Designing a minibinder against a KNR4-like protein

Our target is a KNR4-like cell wall assembly/cell proliferation coordinating protein from Eubacteriales.

Target sequence: MDYKKNKYFKDLDFGNHLSITIEDLKKVEDAVGISFPQQYKEFMLFSNGAVGEVGDSYLTIWELEDVEEFYEDCCKDNLDNIVLFASDGAKMGYGFDKNKNEYIVSVPLDSLEIDYVGFCANTFHEFIEYLYNFNWDEE

Starting binder: MTKEEIKKELEEIVDEIVEKLKSKSIKAGFKIFSQVAEELFEIAKKNPGLTFDLSLVFFKKFKKKLKQ

Every structure and binding outcome here comes from prediction, not from measurement.

1. The K27->E, E38->P, K60->F variant is predicted to engage the target far less strongly than the starting binder, our current lead. In the lead, K27 hydrogen-bonds to the backbone of target S111, while E38 and K60 form salt bridges with target K91 and D66. The variant finds no reliable pose, perhaps because both bridges go and proline disrupts the binder's second helix.

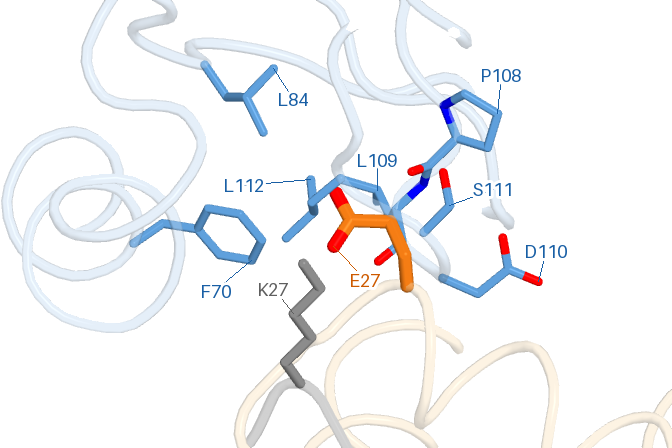
K27->E overlaid on the earlier pose near target D110, S111 and L112, with the old side chain gray, the new one orange and target residues blue. In every panel, a dashed line is a polar contact in that particular model; the text counts only contacts that most of the models share.

2. With S34->F, K45->N and D53->E, the predicted grip loosens sharply. The lead's loop residue D53 hydrogen-bonds to target T60, W62 and S87, and its S34 to target K91 and D110; its K45 has no steady partner. No dependable complex emerges, so larger side chains at 34 and 53 may not fit.

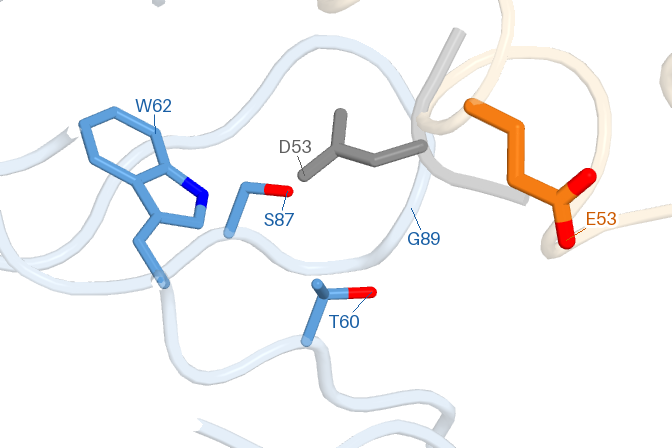
D53->E with target T60, W62, S87 and G89.

3. With E38->K, T51->N and D53->R in place, modelled binding is far weaker than for the lead. Binder T51 normally touches target V51 and Y58, but this variant's placement is uncertain. Two acids turn basic, plausibly costing both the bridge to target K91 and the hydrogen bonds of binder D53.

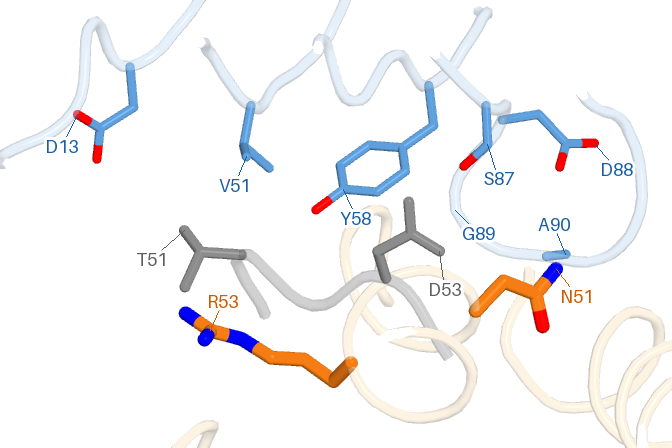
D53->R and T51->N overlaid on the earlier pose near target V51, Y58 and S87.

4. Should we make F41->K, F52->L and L54->A, recognition is predicted to improve. Binder F41 rested against target A90 and K91; the lysine lies along target Y58 and A90, salt-bridging to D88 and hydrogen-bonding to its backbone. Binder positions 52 and 54 keep their backbone bonds to target Y58 and G89, though binder E38 loses its bridge. Pairing with an acid may explain the gain, but no swap is tested alone. All three go forward as the current lead.

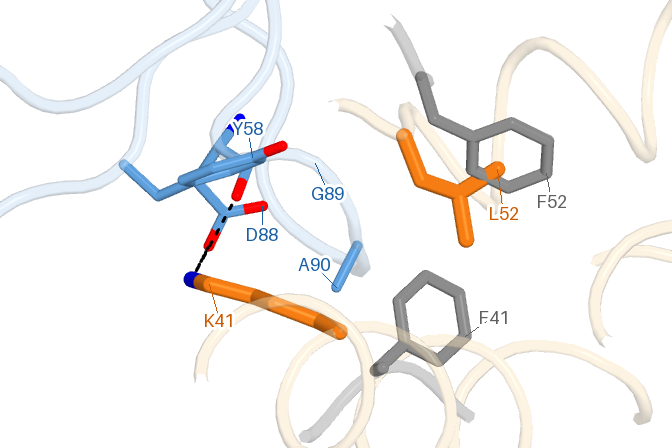
F41->K and F52->L near target Y58, D88 and A90, with the old binder overlaid on the new pose.

5. Upon F30->L, K31->E and L52->K, the complex is expected to form far less readily. In the lead, F30 sits against target F70, L109 and D110, K31 only grazes D110, and L52 bonds through its backbone. Without a trustworthy pose, we cannot say which swap matters.

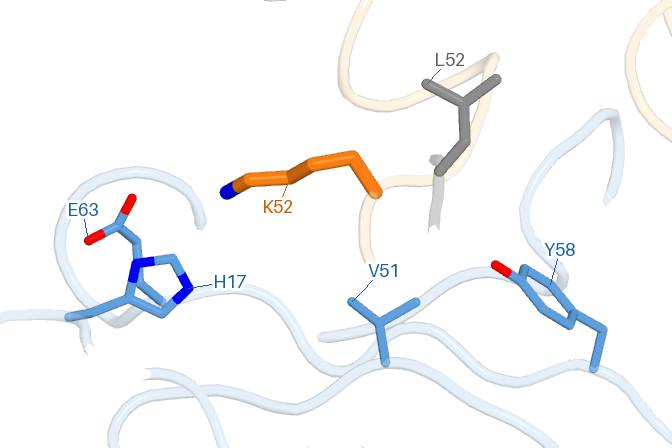
L52->K overlaid on the earlier pose near target H17, V51 and Y58.

6. On this prediction, E38->D, K41->A and L52->P make binding much weaker. Binder D38 gains a bridge to target K91, but A41 gives up target D88 and Y58, and P52 loses the backbone bond to Y58. Alanine is short and proline has no amide hydrogen, so the new bridge probably costs more than it returns.

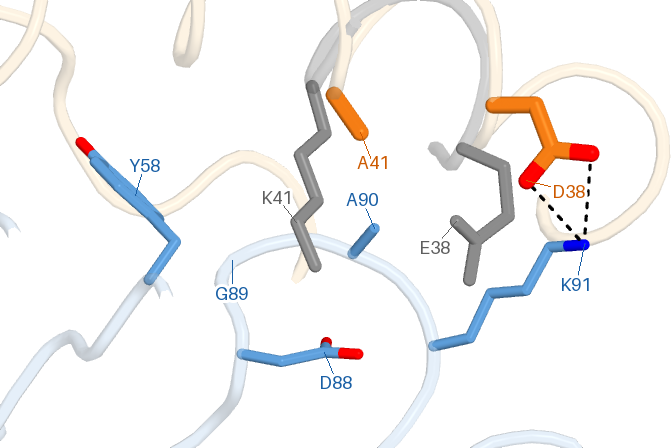
E38->D and K41->A with target Y58, D88, A90 and K91.

7. The K27->Q, T51->P, A54->I variant is predicted to engage the target about as strongly as the current lead, which we keep. Binder Q27 trades bonds to target S111 and E113 for a hydrogen bond to the L109 backbone and contact with L112. Binder P51 only brushes target D13 and V51, while I54 retains the backbone bond to target G89, which needs no particular side chain.

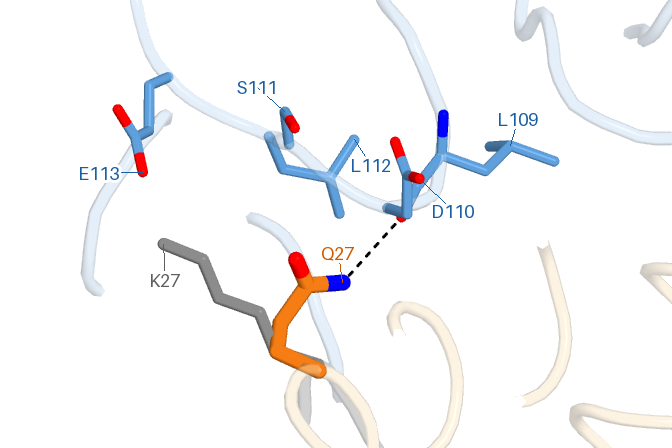
K27->Q with target L109 through E113.

8. With S34->R, T51->L and D53->Y, the modelled grip loosens greatly. No convincing pose remains. Once again, bulky groups replace the binder's small hydrogen-bonding residues facing target D110 and the T60, W62 and S87 cluster, so crowding is a reasonable guess.

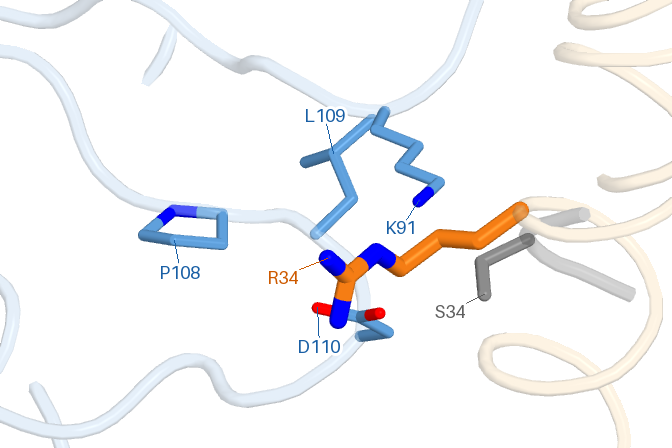
S34->R overlaid on the earlier pose near target K91, L109 and D110.

9. With A37->R, E38->R and K60->R in place, predicted binding is far weaker. The lead's A37 and E38 lie against target A90, with E38 near the like-charged D88, and its K60 pairs with target D66. Arginine might seem suited to these acids, yet the binder never settles, perhaps for lack of room beside target A90.

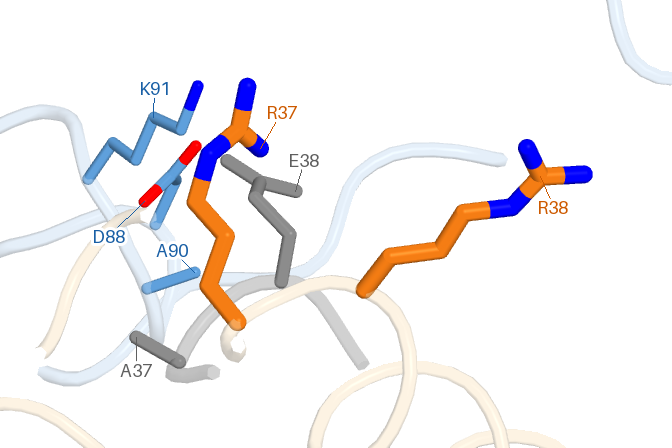
E38->R and A37->R overlaid on the earlier pose near target D88, A90 and K91.

10. Should we make E38->K, T51->A and L52->S, recognition is expected to deteriorate badly. Binder K38 removes the like-charge pairing but hardly reaches target A90, and binder K41 loses its bond to the target D88 backbone. Binder A51 still touches target V51, and S52 still bonds to target Y58. These modest changes do not fully explain the drop.

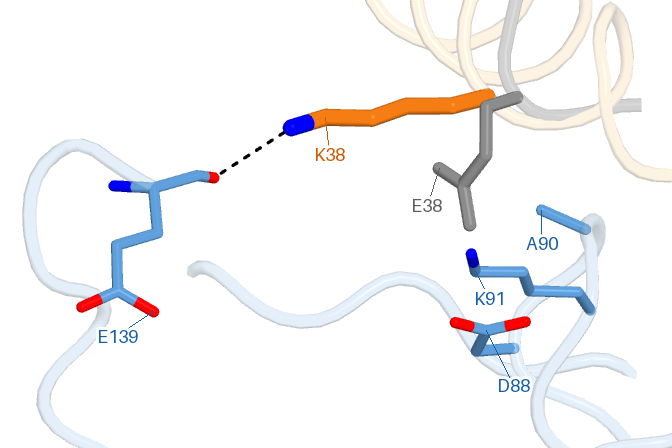
E38->K with target D88, A90 and K91.

11. Upon K27->I, E42->Y and S55->A, the modelled complex forms far less readily. The lead's E42 has no regular partner, but its K27 bonds to target S111 and E113, and its S55 to the target A90 backbone. With no credible pose, the lost serine hydroxyl is just one suspect.

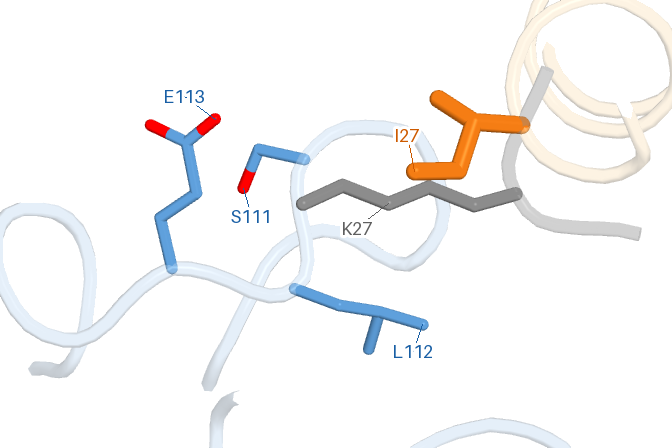
K27->I overlaid on the earlier pose near target S111, L112 and E113.

12. On this prediction, K27->T, E42->R and L56->V make binding much weaker. Binder T27 merely leans on target D110 and S111, R42 finds no partner, and S34 lets go of target D110. Where binder L56 covered target W62 and D66, valine reaches only W62, suggesting it is too short.

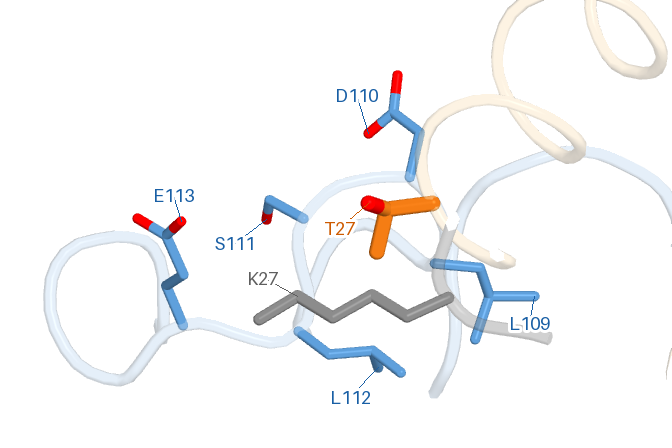
K27->T with target D110, S111 and E113.

13. The L52->R, L56->F, F59->W variant is predicted to engage the target far less strongly than the lead. In the lead's third helix, L56 meets target W62 and D66, and F59 nestles among target E69, F70, D73 and C74. The variant cannot be placed reliably; larger rings may overfill this patch.

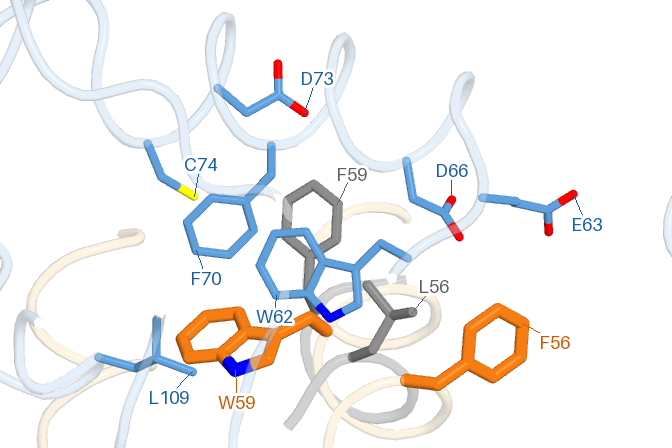
F59->W and L56->F overlaid on the earlier pose near target W62, D66, F70 and C74.

14. With K27->L, L52->G and L56->F, the computed grip loosens drastically. Again we have no firm pose. Glycine may slacken the binder loop that holds target Y58, and phenylalanine may fit poorly against target W62.

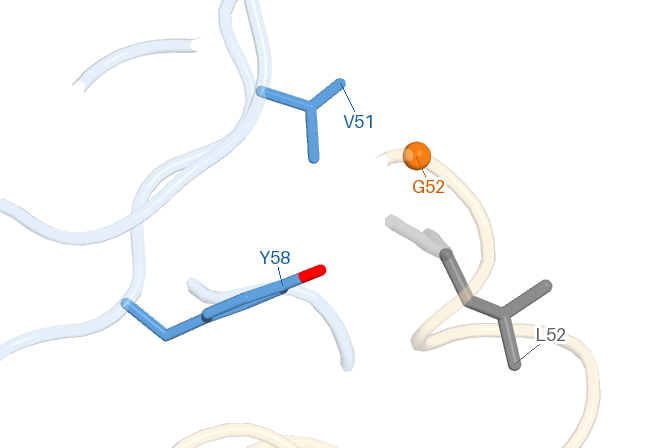
L52->G overlaid on the earlier pose near target V51 and Y58.

15. With E42->R, L52->N and F59->W in place, binding is expected to be far weaker. The pose is again unresolved. Binder position 42 had no steady contact, so suspicion falls on the loop leucine beside target Y58 and the enlarged ring facing target F70.

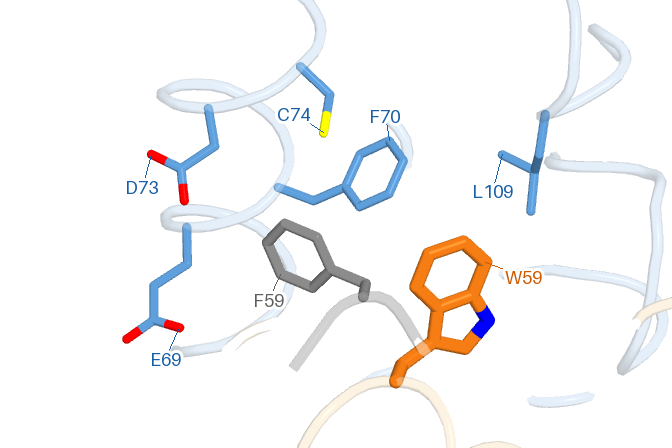
F59->W overlaid on the earlier pose near target E69, F70, D73 and C74.

16. Should we make K31->H, D53->N and F59->N, predicted recognition deteriorates severely. No well-defined complex appears. Binder K31 contributed little contact, but asparagine removes the charge facing target T60, W62 and S87 and the ring facing target F70; either loss could matter.

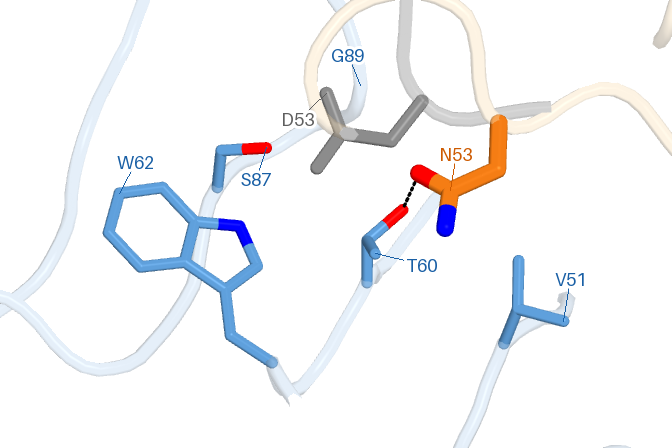
D53->N with target T60, W62 and S87.

17. Upon A37->G, L50->I and F59->A, the complex is predicted to form much less readily. Binder G37 scarcely meets target A90, and position 50 remains marginal. Of the four target residues around binder F59, alanine keeps only F70, so lost packing is a likely cause.

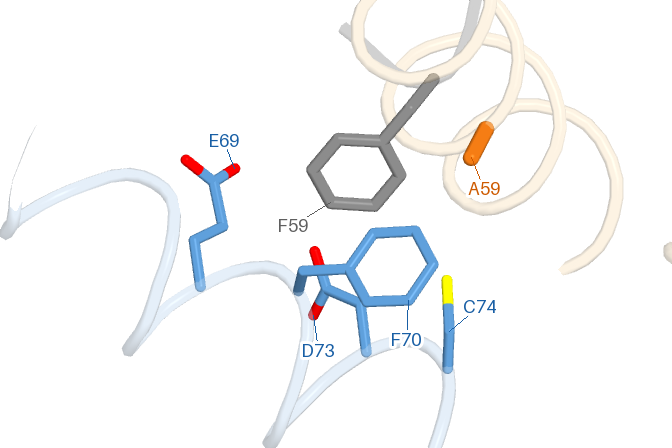
F59->A with target E69, F70, D73 and C74.

18. On this prediction, F30->L, Q35->F and T51->Y make binding much stronger. Where binder T51 touched target D13 and V51, tyrosine spreads across V51, G52 and Y58, and binder K45 now reaches Y58 too. Binder L30 keeps only target F70, F35 has no steady contact, and K27 and S34 lose their polar bonds. Aromatic packing on the target's strands is a plausible, unisolated explanation. These swaps all enter the current lead. Since F30->L also appeared in variant 5, its companions probably mattered there.

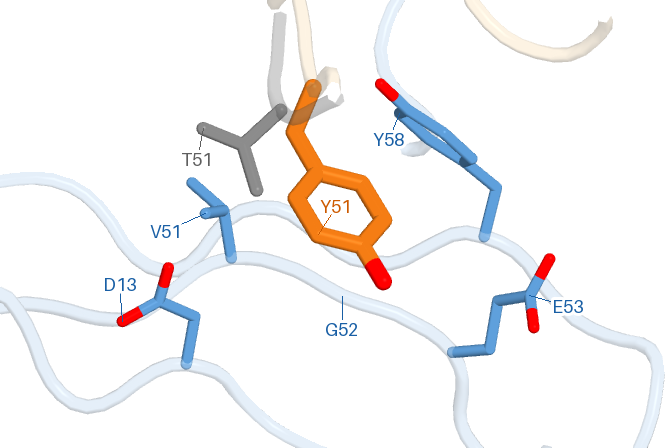
T51->Y with target V51, G52 and Y58.

19. The L30->I, K45->R, L56->K variant is predicted to engage the target far less strongly than the new lead. Binder I30 adds contact with target L109, R45 bridges to target E53 and bonds to the D56 backbone, and K56 bridges to target D66. These added contacts do not explain the loss, though burying lysine against target W62 may be costly.

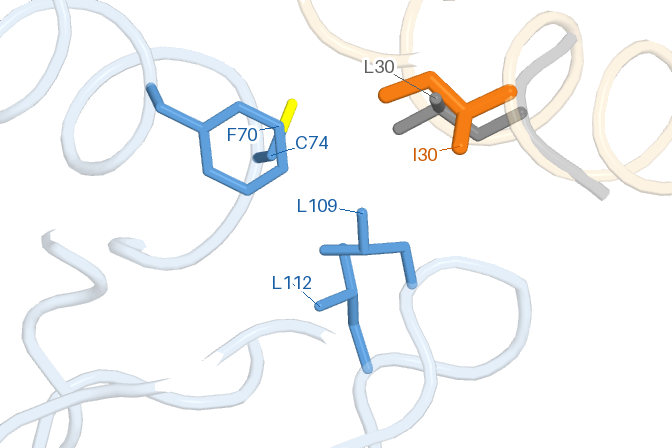
L30->I with target F70, C74, L109 and L112.

Our best design is variant 18, which also carries the swaps of variant 4. It has a confidently modelled interface and is predicted to bind far better than the starting binder.

Final binder: MTKEEIKKELEEIVDEIVEKLKSKSIKAGLKIFSFVAEELKEIAKKNPGLYLDASLVFFKKFKKKLKQ

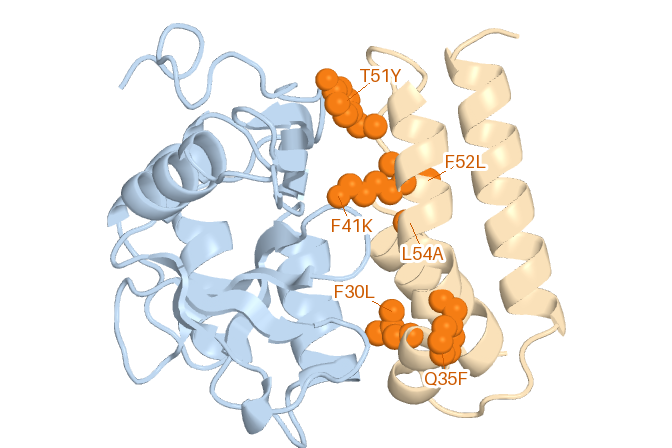
The final complex, with the target pale blue, the binder pale orange and side chains that differ from the start as orange spheres.

So what do the predictions favor? Because swaps always come in threes, each preference is an inference. In the binder's loop, they favor an aromatic residue at 51 over target V51, G52 and Y58, leucine at 52, and aspartate at 53 for target T60, W62 and S87. Position 54 bonds to target G89 through its backbone and tolerates alanine or isoleucine.

In the binder's third helix, they favor serine at 55 for the target A90 backbone, leucine at 56 against target W62, and phenylalanine at 59 against target F70 and C74. Lysines at 60 and 63 complement target D66, E69 and D73. In its second helix, they favor hydrophobic residues at 26 and 30, small ones at 34 and 37, and lysine at 41 beside target D88.

What the predictions discourage is replacing binder D53, resizing L56 or F59, crowding 34 or 37, or putting proline, glycine or polar residues at 52. Extra salt bridges alone are no promise of tighter predicted binding.